# Nanobody design review: a bacterial PAS fold protein

The target is a bacterial PAS fold protein: MKDDSSELPDNSPLAAFAGGGNMGRRIREFDWSATPLGHIRLWPQSLLWALSICIDSNFPIAIHWGCDLVLLYNDEWSPIPGEKHPWTLGRPAREAWPEIWHIIEPLFGRVMSTGEATRSRDQLLPMHRHGFTEECYFDYTFSPIRGEDGKVEGVFNAGLETTKRVIGERRL

The starting nanobody, numbered sequentially along its chain: QVQLQESGGGLVQAGGSLRLSCAASGNIFRSYTMGWYRQAPGKEREFVAGINEYRSVPADSVKGRFTISRDNAKNTVYLQMNSLKPEDTAVYYCAAWDPYRGKKYWGQGTQVTVSS

Co-folded model of the target and the binder:
């Protein structure tokens, strides 16, 4: 639904990510005012630019924003939540990923507190995305998203599932 | 720490007007977003209007009737409510949040009652 409340001179933040396929549309239509992030037209520019890159990418990218690490993601990343999708959009990371929180929390913490990116290669993440615990492997990064004052305000995640390759290599 | 104090609530007849004020104190910065939420009995708290340093945004349900404004020198946010309807009856809460951290600070609320 389009919000017309700012009709004079229109600096709509939604213009920054007018595309983005299915997830772009879902994000524009989602009721963000009920989340910790607040109304989408009031979002900070750093979030809007990170999100623009995310939804315009053909690579799996997610954003975890703010102190609750609220999850946003693009179409290429949307298979990773499995049956949790689309419920995971707009959820705090702890709620979206309780089954692997003990693994990923320290990585989020490092990025948020120090600004140092992390890289995990073929990391086992026992996901619970189809109603059972699944042996999954991922190659991914967590990188800082900085605000205008240089403080880390969120985490940019790019990565791929590597399960088939990792399991296939064990047979050889 | 941010503290918020609402004022200006009260009883008004349908079609009337009220102006709510929210004075902010503590570590409030120009870059904080300020806004109003309301909660009617038995309902969830809902967004009414918000303002940052770039724009103001009313909820669809109040667009054209309510206007939010901000005086940064006084750290005060105003909600001008015109053409009030009985369904606008609620406790109105001022909110402030750091757009980079996602946490909201809340006032104690002020009652607005719109009679038929």
């Amino acid at each position: 639904m389009k919000d017309d409340s700012s009709e004079l001179p229109d600096n709509s933040p939604l213009a920054a990510f007018a595309g983005g396929g299915n997830m772009g549309r879902r994000i524009r239509e989602f009721d963000w005012s009920a989340t910790p992030l607040g109304h989408i037209r009031l979002w900070p520019q750093s979030l809007l630019w990170a999100l623009s890159i995310c939804i315009d990418s053909n690579f799996p990218i997610a954003i975890h924003w703010g102190c609750d690490l609220v999850l946003l993601y693009n179409d290429e990343w949307s298979p990773i939540p499995g049956e949790k999708h689309p419920w995971t959009l707009g959820r705090p990371a702890r709620e979206a990923w309780p089954e692997i929180w003990h693994i990923i929390e320290p990585l989020f913490g490092r990025v948020m507190s120090t600004g140092e990116a992390t890289r995990s290669r073929d990391q086992l993440l026992p996901m619970h995305r189809h109603g059972f615990t699944e042996e999954c492997y991922f190659d991914y990064t967590f990188s800082p998203i900085r605000g205008e004052d240089g403080k880390v305000e969120g985490v940019f995640n790019a990565g791929l599932e590597t399960t088939k390759r990792v399991i296939g290599e064990r047979r050889l | 720490q941010v503290q918020l104090q609402e004022s200006g609530g009260g009883l008004v007849q349908a079609g009337g007007s009220l102006r709510l004020s929210c004075a902010a104190s503590g570590n409030i910065f120009r870059s904080y977003t300020m806004g109003w939420y309301r909660q009617a009995p038995g309902k969830e708290r809902e967004f009414v209007a918000g303002i940052n340093e770039y724009r103001s945004v009313p909820a669809d349900s109040v667009k054209g009737r309510f206007t939010i404004s901000r005086d940064n020198a006084k750290n005060t946010v105003y909600l001008q409510m015109n053409s009030l309807k009985p369904e606008d009856t609620a406790v109105y809460y001022c909110a402030a949040w750091d757009p980079y951290r996602g946490k909201k600070y809340w006032g104690q609320g002020t009652q607005v009652t719109v009679s038929s």

All structures and mutation effects here are computed predictions, not measurements.

## 1. Ser56 to Thr, Tyr100 to Arg

This mutant is predicted to engage the target more strongly than the starting design, and becomes the parent. In CDR3, Tyr100 lies against target Pro44, Trp65 and Glu153. Arg100 forms a salt bridge with that glutamate and a backbone hydrogen bond with target Cys67, and the pose shifts. In CDR2, position 56 loses a marginal contact with target Ser6, so the charge pairing is the likelier contributor.

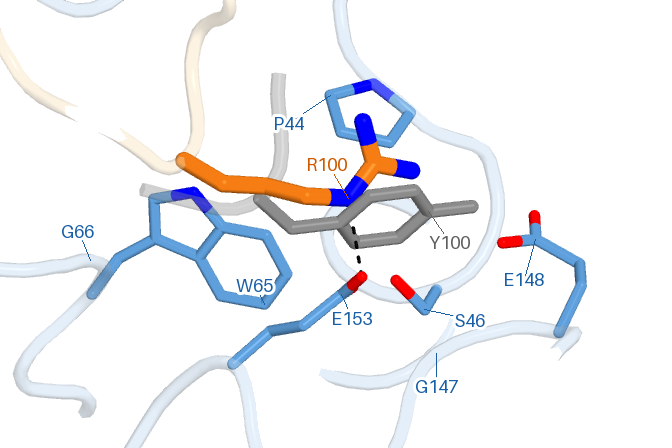
Tyr100 (gray) to Arg (orange), with target residues in blue, including Pro44, Trp65 and Glu153. Throughout, dashed lines are the polar contacts of just the one model drawn; the discussion ignores those that don't recur across predictions.

## 2. Gly50 to Arg, Tyr54 to Phe

Predicted affinity falls sharply with these CDR2 mutations. In the parent, Gly50 grazes target Leu42 and Tyr54 has no stable contact. The mutant cannot be placed reliably, perhaps because arginine needs room that glycine does not.

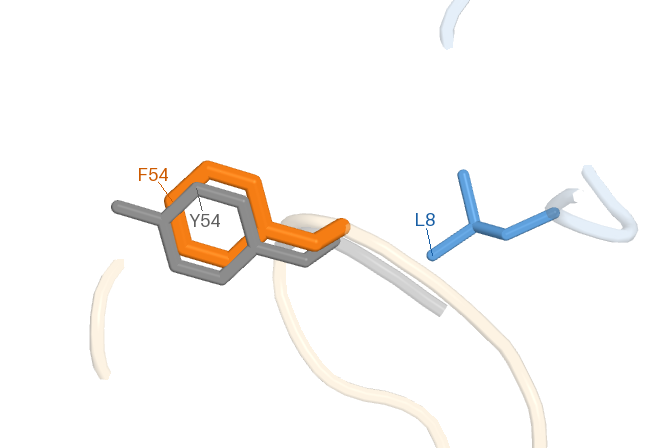
Tyr54 to Phe, overlaid on the parent's pose, with target Leu8.

## 3. Val57 to Ala, Lys104 to Arg

Think of this pair as a downgrade to predicted binding. In CDR2, Val57 covers target His39, Arg41 and Leu42, while the smaller alanine loses His39. In CDR3, Arg104 keeps lysine's hydrogen bond to the target backbone at Thr35 and adds Ser33. Binder Arg55 and Arg101 also gain contacts with target Trp43 and Cys67, respectively. The lost packing may outweigh these additions, though neither mutation is tested alone.

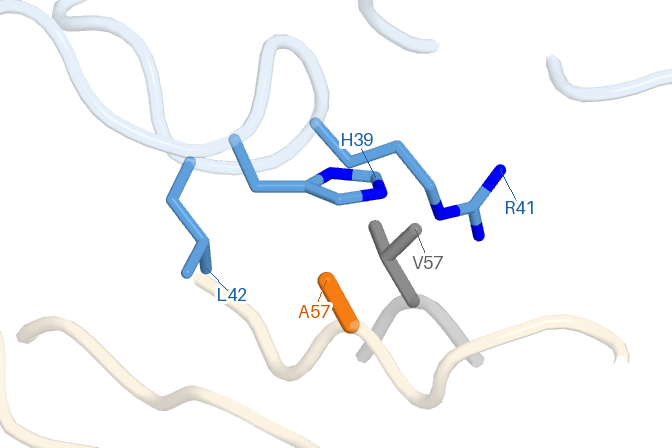
Val57 to Ala, with target His39, Arg41 and Leu42.

## 4. Val57 to Trp, Pro99 to Met

Modelling suggests that these mutations severely hinder recognition. The parent's Pro99, in CDR3, rests on target Leu37 and Pro44, and its backbone hydrogen-bonds to target Trp65. No dependable pose emerges for the mutant. Tryptophan may overfill valine's site, and losing proline may loosen the loop.

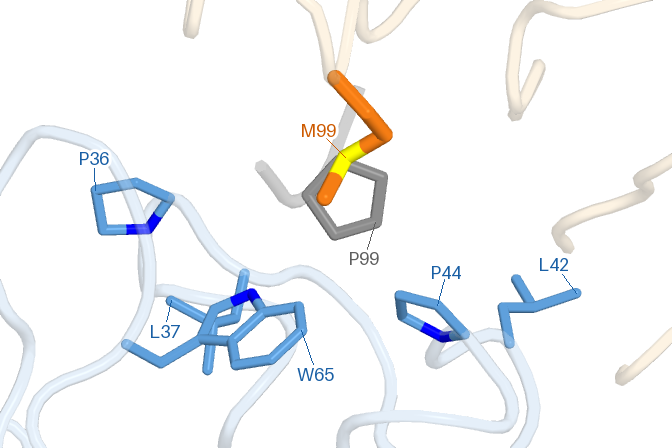
Pro99 to Met, overlaid on the parent's pose, with target Leu37, Pro44 and Trp65.

## 5. Gly50 to Phe, Tyr54 to Lys

This mutant is expected to bind far less avidly than the parent, and its placement is uncertain. Since Tyr54 has no lasting contact to lose, suspicion falls on the ring at position 50, which could crowd target Leu42 despite their shared hydrophobicity.

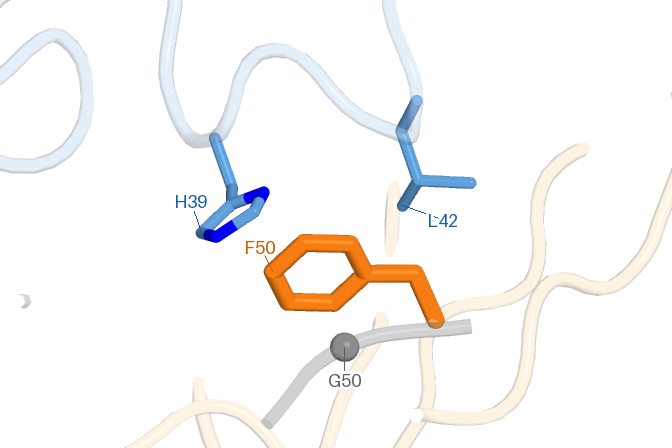
Gly50 to Phe, with target His39 and Leu42.

## 6. Arg55 to Asp, Pro99 to Val

The prediction: a much worse binder, without a clear pose. In the parent's CDR2, Arg55 leans on target Pro13 and hydrogen-bonds to the backbone of target Arg41. Aspartate lacks arginine's reach and donor groups, while valine lacks the ring that constrains the backbone at position 99. Either could be responsible.

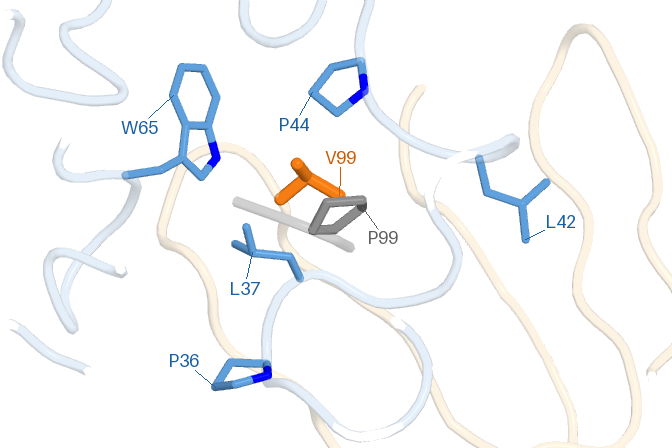
Pro99 to Val, with target Leu37, Pro44 and Trp65.

## 7. Gly50 to Arg, Arg100 to Tyr

This mutant is computed to engage the target far less strongly than the parent, and it does not dock convincingly. Restoring tyrosine removes the charge that pairs with target Glu153. The starting design does dock with Tyr100, however, which again implicates bulk at position 50.

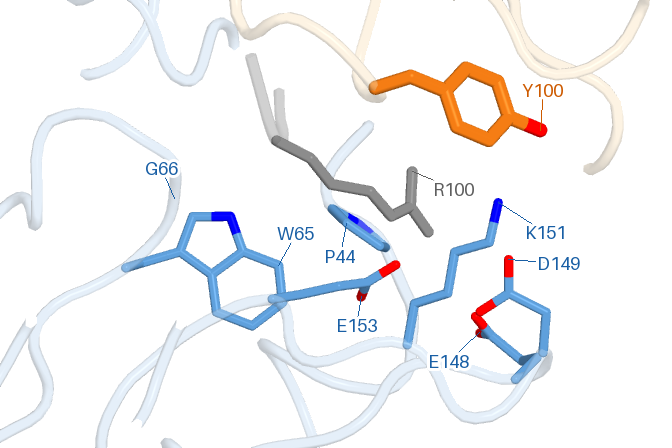
Arg100 to Tyr, overlaid on the parent's pose, with target Pro44, Trp65 and Glu153.

## 8. Gly50 to His, Arg100 to Gly

Modelled affinity drops steeply, leaving no trustworthy pose. Histidine adds a ring beside target Leu42. Glycine at position 100 cannot form the salt bridge to target Glu153 and may make CDR3 more flexible.

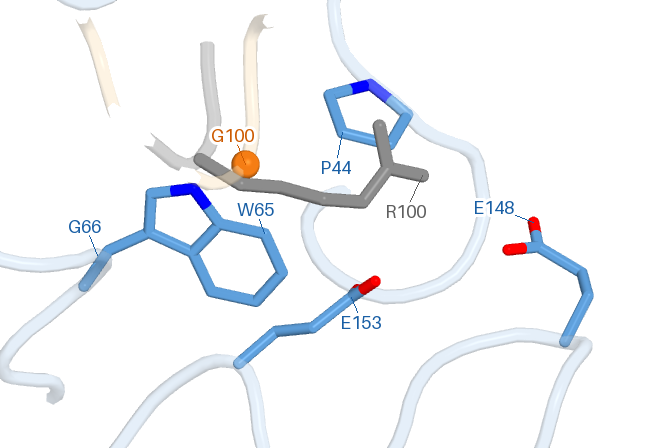
Arg100 to Gly, overlaid on the parent's pose, with target Trp65 and Glu153.

## 9. Glu53 to Asp, Arg100 to Gln

This pair amounts to a large downgrade in predicted binding. Gln100 keeps the backbone bond to target Cys67 and still touches target Glu153, but being neutral it forfeits the salt bridge. Position 53, in CDR2, has no consistent contact before or after, although nearby Asn52 and Arg55 lose their packing against target Leu42 and Pro13, respectively. The charge at position 100 probably matters, but Asp53 may also disturb its own loop.

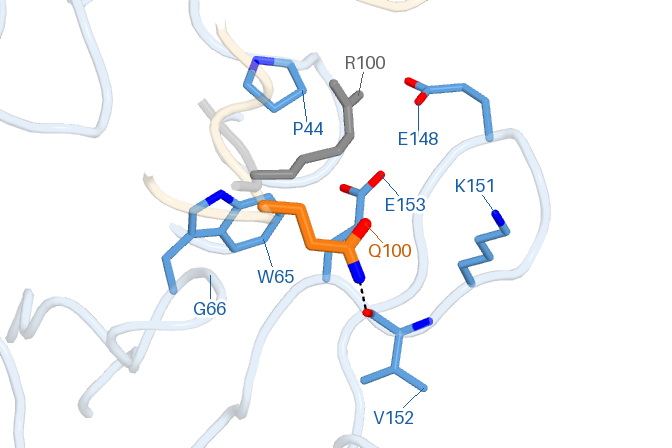
Arg100 to Gln, with target Trp65 and Glu153.

## 10. Trp97 to Asp, Pro99 to Ile

The calculations suggest that these CDR3 mutations greatly impair recognition. In the parent, Trp97 lies on target Gly38, and Pro99 on target Leu37 and Pro44. The mutant finds no reliable placement, plausibly because a small acid and a branched side chain fit poorly where the rings sit.

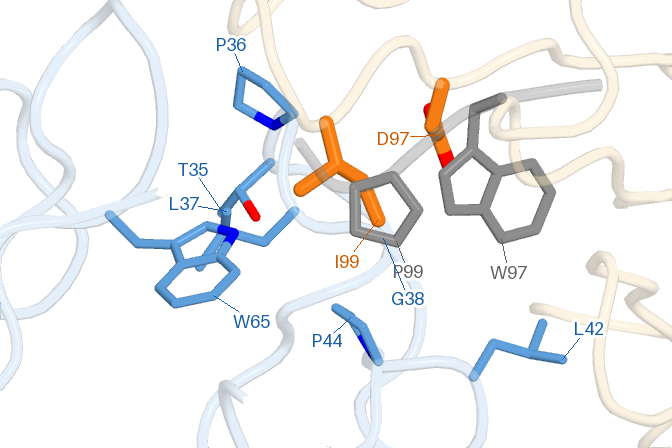
Trp97 to Asp and Pro99 to Ile, with target Leu37, Gly38 and Pro44.

## 11. Asn52 to Met, Trp97 to His

With these mutations, the nanobody is expected to bind much less avidly than the parent, and its pose is unresolved. In CDR2, Asn52 hydrogen-bonds to the backbone of target Leu42, a role that methionine's side chain is ill suited to. Histidine offers target Gly38 less surface than tryptophan. Both losses may contribute.

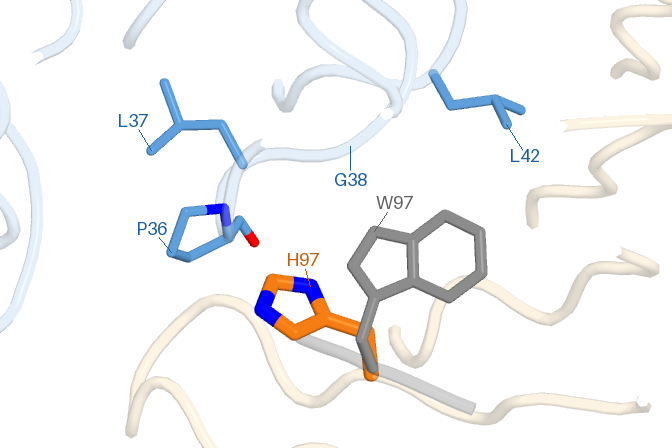
Trp97 to His, overlaid on the parent's pose, with target Leu37, Gly38 and Leu42.

## 12. Arg55 to Tyr, Pro99 to Ile

The computed result: a far weaker binder, with no settled pose. Tyrosine may not reproduce arginine's bond to the backbone of target Arg41. Methionine, valine and isoleucine at position 99 all accompany large losses, suggesting that hydrophobicity cannot replace proline's shape, although each comes with another mutation.

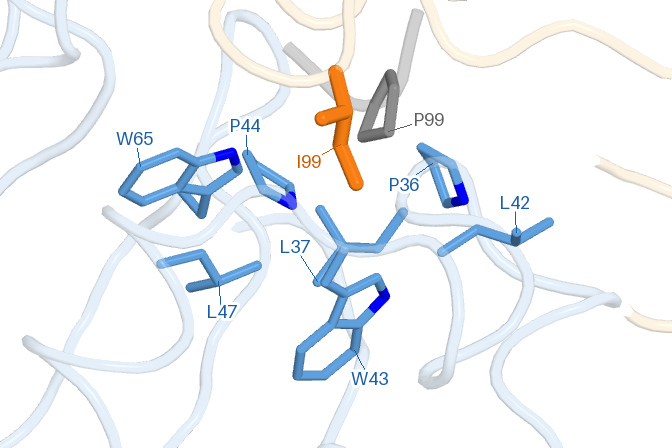
Pro99 to Ile, with target Leu37, Pro44 and Trp65.

## 13. Val57 to Trp, Arg100 to Ile

This mutant is predicted to engage the target much more weakly than the parent and cannot be positioned with confidence. Tryptophan may crowd target His39, Arg41 and Leu42, and isoleucine has no charge to offer target Glu153.

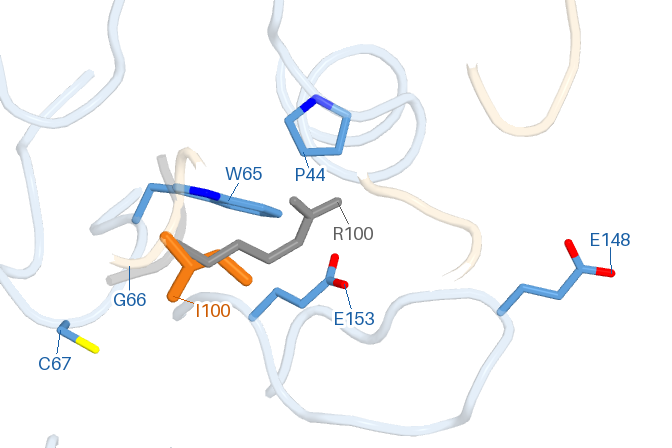
Arg100 to Ile, with target Trp65, Cys67 and Glu153.

## 14. Tyr54 to Arg, Gly102 to Ser

Predicted affinity improves, and this mutant becomes the parent. Where Tyr54 has no stable partner, Arg54 forms a salt bridge with target Glu148. In CDR3, Gly102 only brushes target Pro36 and Asp68, whereas Ser102 hydrogen-bonds to that aspartate. The pose also shifts. Both mutations give acidic target residues a partner, so either or both may help. Lysine at position 54 brings the same charge in mutant 5, where Phe50 may mask any benefit.

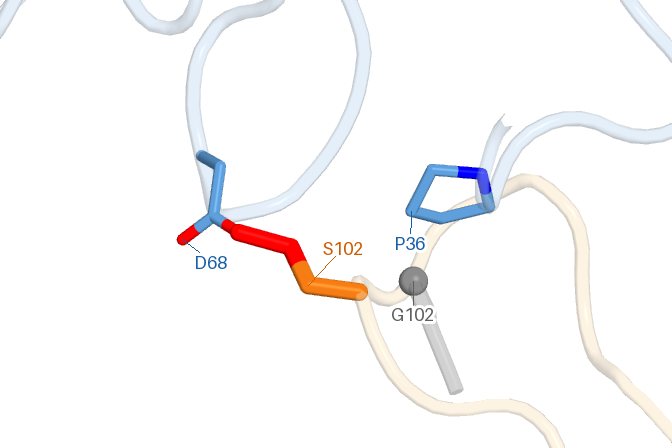
Gly102 to Ser, with target Pro36 and Asp68.

## 15. Ile51 to Lys, Asn52 to Leu

Consider these CDR2 mutations a major downgrade to modelled binding. Position 51 only skims target Leu42 before and after, but Leu52 gives up asparagine's hydrogen bond and packing there. Binder Lys104 loses its bond to the target backbone at Thr35, while binder Arg55 gains a bond at target Trp43. Together with mutant 11, this suggests that position 52 needs its polar amide, though Lys51 could also unsettle the nanobody's fold.

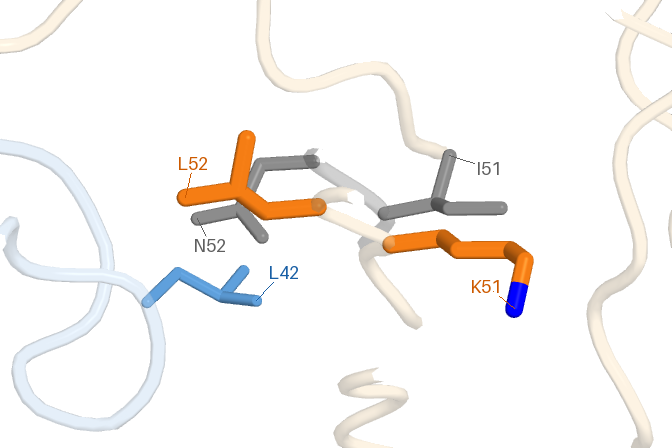
Ile51 to Lys and Asn52 to Leu, with target Leu42.

## The resulting design

The best design is mutant 14, carrying Tyr54 to Arg, Ser56 to Thr, Tyr100 to Arg and Gly102 to Ser: QVQLQESGGGLVQAGGSLRLSCAASGNIFRSYTMGWYRQAPGKEREFVAGINERRTVPADSVKGRFTISRDNAKNTVYLQMNSLKPEDTAVYYCAAWDPRRSKKYWGQGTQVTVSS

Its predicted binding is far better than the starting design's, and its interface is modelled with moderate confidence.

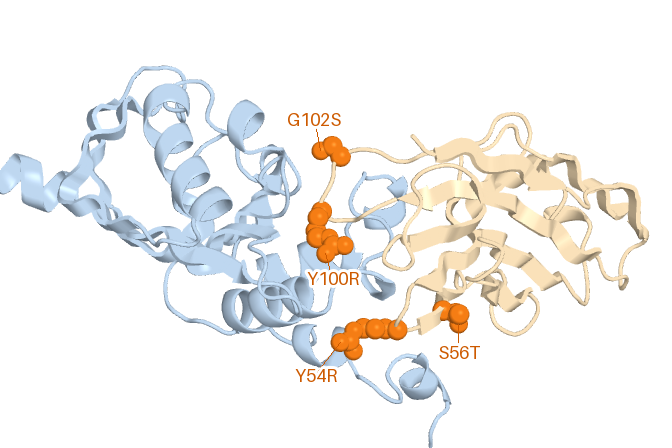
The final complex, with the target pale blue, the binder pale orange and the changed side chains as orange spheres.

## What this target wants

The predictions favor polar partners for the target's acidic residues: binder Arg100 for Glu153, Arg54 for Glu148 and Ser102 for Asp68. Because all mutations come in pairs, these and other single-position preferences are inferences.

They also favor close packing around target Leu42, supplied by binder Thr33, Phe47 and the compact Val57, with the rings of Trp97 and Pro99 covering target Leu37, Gly38 and Pro44. Binder Tyr37, Asn52, Arg55 and Lys104 add hydrogen bonds to the target backbone. Positions 33, 37 and 47 remain untested.

In the binder, the predictions argue against bulky replacements for Gly50, shrinking or greatly enlarging Val57, hydrophobic substitutes for Asn52, removing the charge of Arg100, and replacing Arg55, Trp97 or Pro99.